# Shaping a minibinder against a Flavobacterium SRPBCC protein

The target is an SRPBCC domain-containing protein from Flavobacterium, possibly represented here by a single domain. Its site combines a strand, a proline-bearing loop, an aromatic helix face and a loop with two methionines.

Target sequence: MDISEKEPLIYDLALDAPIQKVWQAISDKDKMVQWYFPMMEDFKPQVGFVTQFDVVHPESGNHYQHKWTVTEALDQRKLSYEWNYPDYPGNGLLTFELEPNGDKTHLKLTFKALESFEPQKYPELSMANFNEGWTYFTNALADFVNKQ

Starting 93-residue minibinder: MEFLDLEDFREEALREAFRDDDSSYEHVERVLARYRERFRRYFKERLGAALDASDLSDDERRRLRSRYRWEAIPFWSGVEAILYREYRRRRRQ

The predicted pose of the binder on its target:
Amino acid sequence: MDISEKEPLIYDLALDAPIQKVWQAISDKDKMVQWYFPMMEDFKPQVGFVTQFDVVHPESGNHYQHKWTVTEALDQRKLSYEWNYPDYPGNGLLTFELEPNGDKTHLKLTFKALESFEPQKYPELSMANFNEGWTYFTNALADFVNKQ
Amino acid sequence: MEFLDLEDFREEALREAFRDDDSSYEHVERVLARYRERFRRYFKERLGAALDASDLSDDERRRLRSRYRWEAIPFWSGVEAILYREYRRRRRQ
């Protein structure tokens, strides 16, 4: 395990939307394709559900096939899935945790490496690159659920 | 710079890839390679204009480059997904 992979990435979002809306945004495929990954084909918030989709970085032309396996799904409270790339080493765990804040929502996103992505060999799978990506996607999620 | 709307870009790629009823996998791959290069150029020009229009610190420039890069990734991935889905759909007819 590379030293850069020992600490999880954590993001705390104060969302101006009720918890039911936030839950739909992270668990309904028709919502997720609007802010997250538009190439997703299916998603169900059910333990053991597996989905795959391909992400292509336009600068390199490299393909990063994503594979998610749902490990926890507690309606409007928690969603977790393992995150890996079949053609690359490594395995991560993404967790969304929702708490009511009055009629609004606090969301915590945690991403941690369970098995090394070998970032020295594959720099696009570094935790620094994951941080750039999650910074972008957490802003996109906030924009999606906060819009009027 | 021919594309003023990213939706038009996607639709043109789809039209070219499937101009013939029996487009091969290799033809779809060639269209995607060419349109990936056009897309890279489009985003490079947009980023350049944004950087030129502002008096940005080094950190602000780095963040702007990161934002443009992460905008481009899901969009381009969606273009590829649509073309490969259409290819698969036609093969099952």

All structures and binding outcomes described here are computed predictions rather than measurements.

Initially, binder helix 2 sets R36, F39 and R40 against the target loop around P58. Binder helix 3 spans the site: S66, R69, W70 and E71 meet the target helix from N129 to F137; I73, W76, S77 and E80 follow target V55 to P58; and P74, A81, R85 and R88 reach target P38 to E41. Each variant adds binder mutations to the incumbent, the best design so far.

Variant 1. With R40H, E80M and R85F, the predicted interface is likely far worse than the incumbent's. Previously, binder R40 touched target E59, binder E80 lay against target V56, and binder R85 paired with target E41 while hydrogen bonding to the neighboring backbone. The variant cannot be placed reliably, so the loss cannot be traced to one mutation.

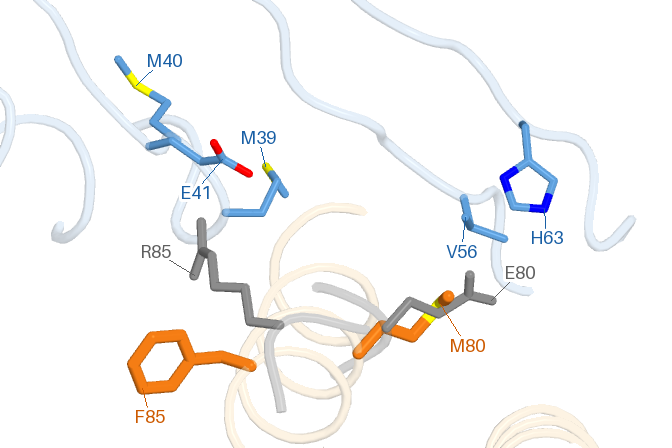
R85F and E80M near target M39, E41 and V56, with old side chains gray, new ones orange and target residues blue. In every panel, a dashed line is a polar contact in that particular model; the text goes by what most predictions agree on, which may be fewer bonds.

Variant 2. The modeled complex suggests that R69K, E80M and R85K greatly loosen binding. Binder K69 keeps the hydrogen bond to target N129 and the salt bridge to E132, but the binder's M80 and K85 find no lasting partners. Binder R36 also leaves the target loop, where binder R40 takes over its backbone bond. Conserving charge does not guarantee conserving contacts.

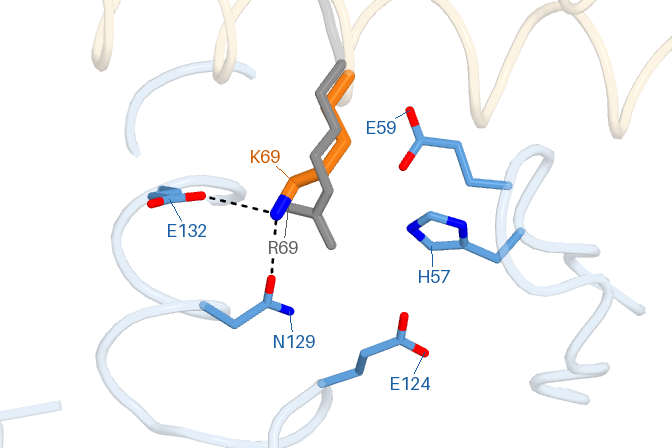
R69K beside target N129 and E132.

Variant 3. In the presence of R36P, R69A and E80Q, predicted binding appears diminished. Binder P36 and Q80 disengage, and A69 trades polar links to target N129 and E132 for contact with P58. The binder shifts, bringing its F43 and K44 onto the target loop. Proline may disturb helix 2, although its effect is not isolated.

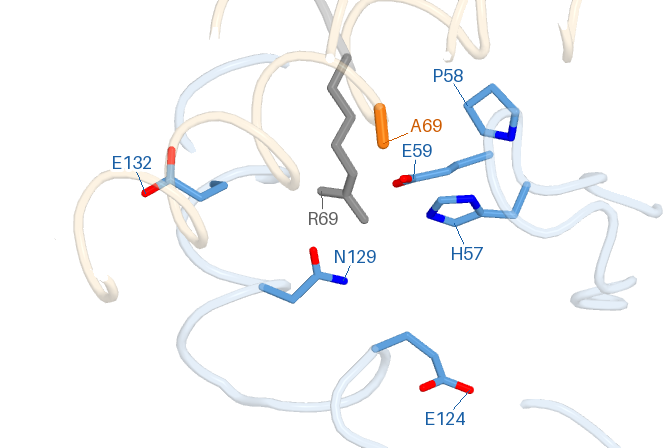
R69A among target P58, N129 and E132.

Variant 4. R36M with I73V is predicted to give what is probably a much worse binder. Methionine cannot reproduce the arginine's hydrogen bond to the target P58 backbone, and valine offers target H57 and P58 less surface than isoleucine. No dependable complex emerges to show which matters.

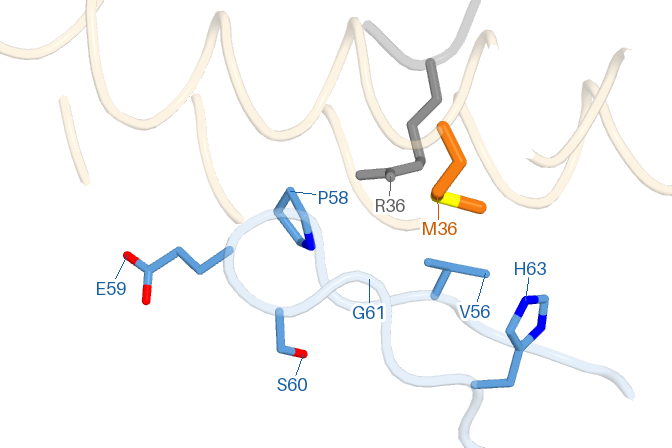
R36M beside target P58 and G61.

Variant 5. For A72I and R85I, the computed interface is likely much poorer than the incumbent's. Binder A72 only grazed target P58, whereas binder R85 made polar links to target M39, M40 and E41. Two beta-branched residues might strain helix 3, but the variant's placement is too uncertain to tell.

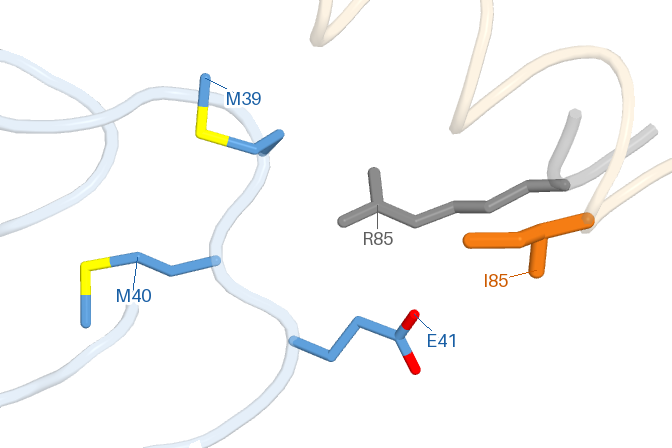
R85I near target M39, M40 and E41.

Variant 6. Modeling suggests that W70M and E80L loosen binding sharply. Binder W70 had spread across target E132, G133, Y136 and F137, while binder E80 touched target V56. A flexible methionine plausibly covers the helix face less well than a broad ring, though no trustworthy arrangement is available to check this.

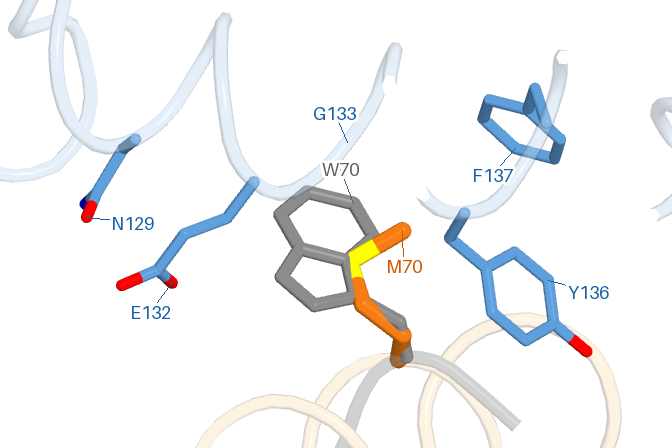
W70M against target G133, Y136 and F137.

Variant 7. With F39S, S66N and R69L present, modeled binding appears greatly diminished. The mutations remove an aromatic ring from target P58, alter a hydrogen-bond partner of target E132, and delete the charge that paired with that glutamate. The binder finds no well-defined position, and any of the three could contribute.

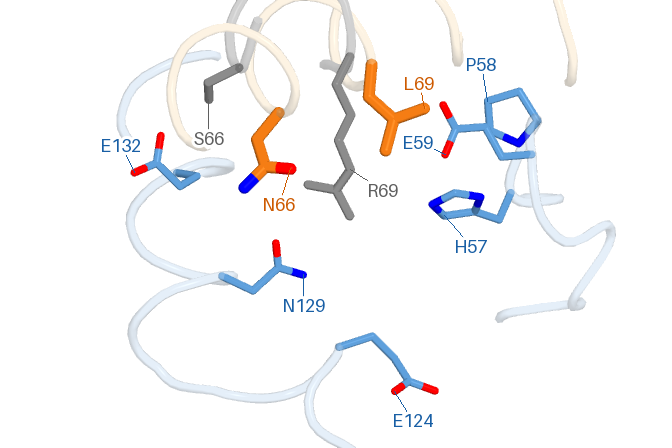
R69L and S66N near target N129 and E132.

Variant 8. S77E, R85Y and R88K probably make a far worse binder, by prediction. Binder S77 had hydrogen bonded to the target V56 backbone, and both arginines had paired with target E41. Glutamate may be too large for the serine's place, but without a reliable complex this remains an inference.

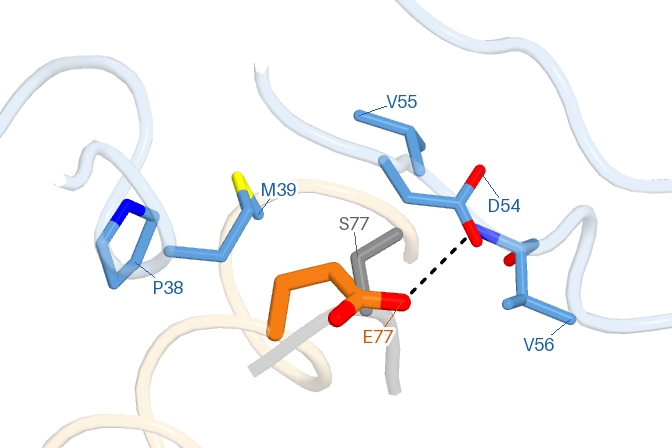
S77E beside target D54, V55 and V56.

Variant 9. With R36M, A72G and P74V, the predicted interface is likely better than the incumbent's. Binder M36 still rests on target P58 and G61, while binder R40 supplies the backbone hydrogen bond. Binder G72, like the alanine, hardly reaches the target. Binder V74 keeps target P38 and adds F137, and binder R67 now meets target Y136. Replacing proline may steady helix 3 and extend nonpolar contact, although the credit cannot be divided. All three mutations enter the incumbent.

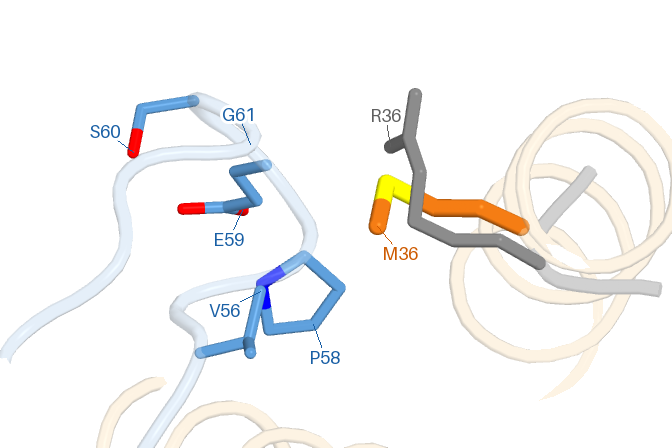
R36M alongside target P58, E59 and G61.

Variant 10. The modeled complex suggests that M36R and R40V tighten binding. Restored binder R36 regains its hydrogen bond to the target P58 backbone, while binder V40 gives up that bond and lies against target P58 and E59. One arginine with a compact neighbor seems to suit this loop. This variant becomes the incumbent.

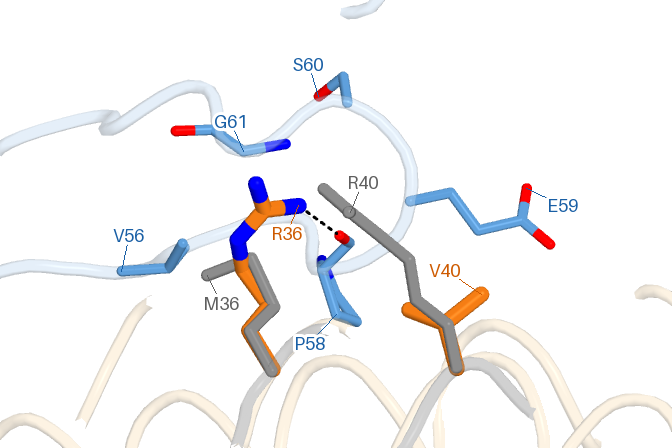
M36R and R40V at target P58, E59 and G61.

Variant 11. In the presence of K44R, E80D and A81V, computed binding appears diminished. Binder R44 gains a salt bridge to target E59. Binder V81 adds contact with target D54, whose charge binder D80 still faces. Meanwhile, binder S66, R69 and R88 lose links to target E132, H57 and E41, respectively, which may outweigh the local gains.

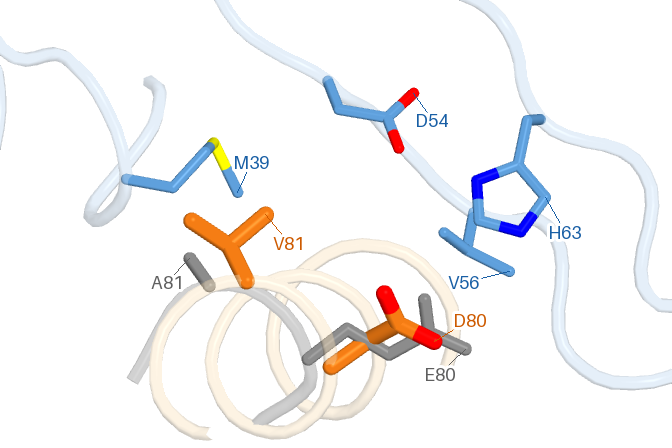
E80D and A81V near target M39, D54 and V56.

Variant 12. K44E, V74M and R85E are predicted to be probably neutral together. Binder M74 adds target F37 to its contacts, but binder E44 approaches the like charge of target E59, and the salt bridges from binder positions 85 and 88 to target E41 vanish. Either those bridges contribute little or the added packing compensates. The incumbent stays.

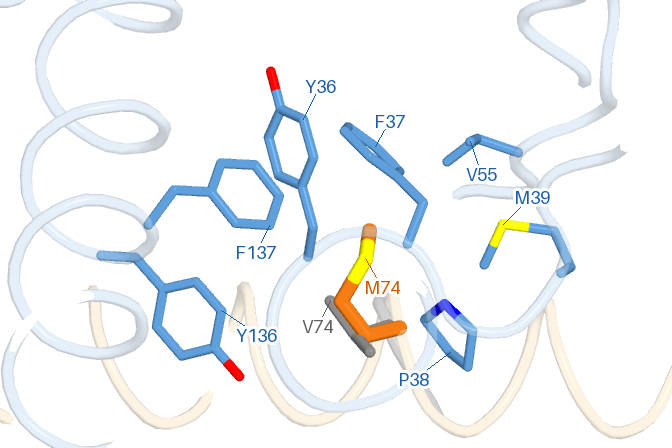
V74M among target F37, P38 and F137.

Variant 13. For S77F and A81P, the modeled interface is likely far worse than the incumbent's. Neither new residue holds a contact, so the hydrogen bond to target V56 and their packing against target M39 disappear. Binder R36, R69 and V74 also lose interactions. A bulky ring, a proline within the helix, or both may unseat the binder.

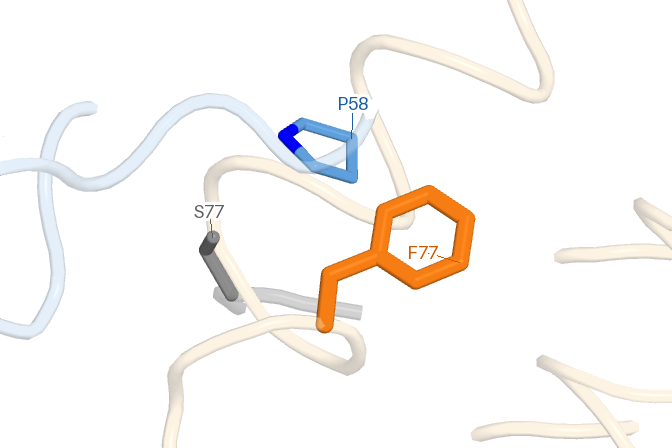
S77F with target P58, the old binder overlaid on the new pose.

Variant 14. Modeling suggests that E71A and V74I leave binding essentially unchanged. Binder A71 still touches target Y136, so that contact needs no carboxylate. Binder I74 adds target F37, while binder S66, R69 and R85 each shed an interaction. Neither mutation is kept.

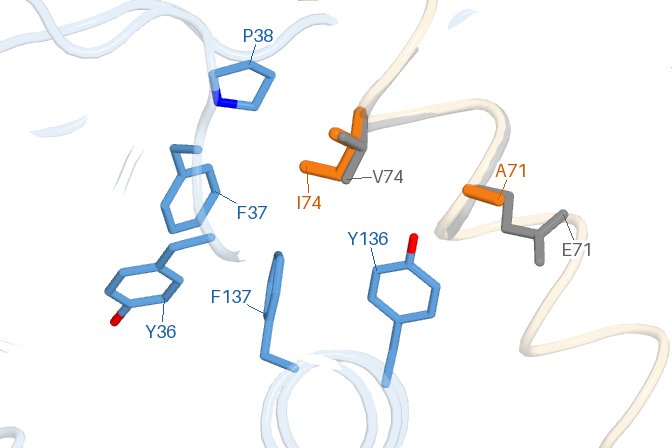
V74I and E71A near target F37, Y136 and F137.

Variant 15. With I73R, V74I and E80K present, predicted binding appears unaffected. Binder R73 preserves the isoleucine's packing and adds polar links to target H57, N129 and E59. Binder I74 reaches target F37, and binder K80 hydrogen bonds to target H63. Contacts lost by binder V40, S66 and R69, or the cost of stripping water from charges, may offset these additions. The incumbent is retained.

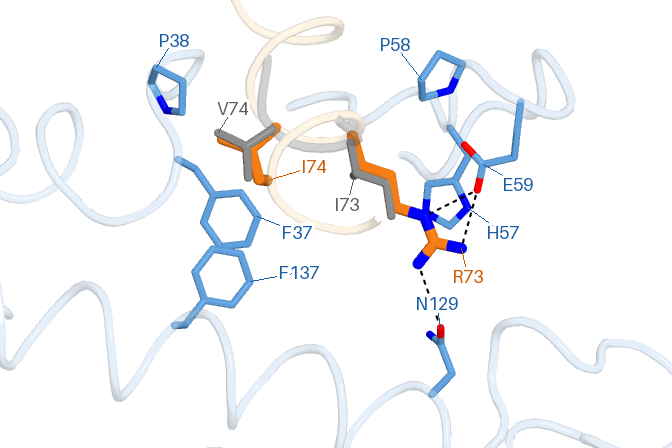
I73R and V74I among target F37, H57, E59 and N129.

Variant 16. F39I, G78V and R85Y are expected to give what is probably a much weaker binder. Binder I39 only brushes target P58, where phenylalanine had packed, and binder V78 now touches target P38. Binder Y85 has no stable partner, and binder R88 releases target E41. Since variant 12 tolerates losing the same salt bridges, the missing ring or crowding at position 78 may matter more. The mutations are discarded.

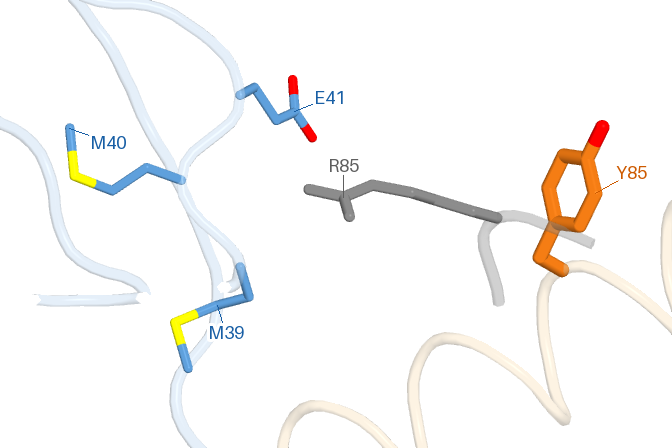
R85Y beside target M39, M40 and E41.

The best design overall is variant 10, which differs from the start by R40V, A72G and P74V. It is predicted to bind better than the starting design, with a confidently modeled interface.

Final sequence: MEFLDLEDFREEALREAFRDDDSSYEHVERVLARYRERFVRYFKERLGAALDASDLSDDERRRLRSRYRWEGIVFWSGVEAILYREYRRRRRQ

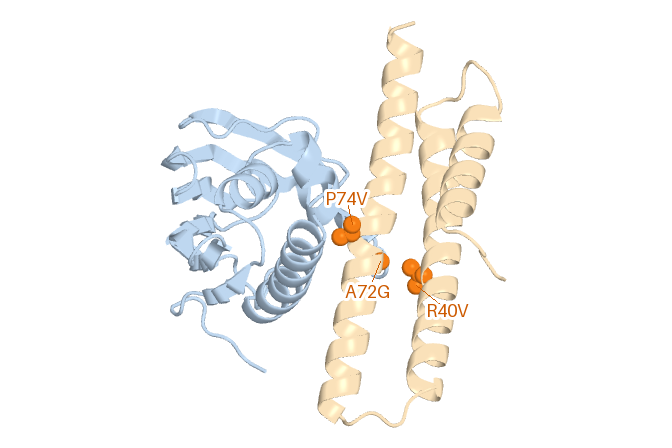
The final complex, with the target pale blue, the binder pale orange and side chains that differ from the start as orange spheres.

The predictions favor a binder that surrounds target P58 and covers the adjacent helix face. At the loop, binder R36 supplies a backbone hydrogen bond, while binder F39, V40, I73 and W76 supply nonpolar surface. At the helix, they favor a broad aromatic at binder position 70, a positive side chain at 69 for target E132, and a hydrophobic one at binder position 74, where valine, isoleucine and methionine all appear in comparable designs. A small hydrogen-bonding residue at binder position 77 suits the target strand. Binder positions 71 and 73 show some latitude, and the salt bridges to target E41 are not always needed.

Because every variant combines mutations, the cautions are inferences. The predictions disfavor new prolines in the binder's helices, bulk at positions 77 and 78, and loss of the rings at 39 and 70. Every variant with a hydrophobic or aromatic residue at binder position 80 or 85 also fares poorly, and extra salt bridges bring no assured gain.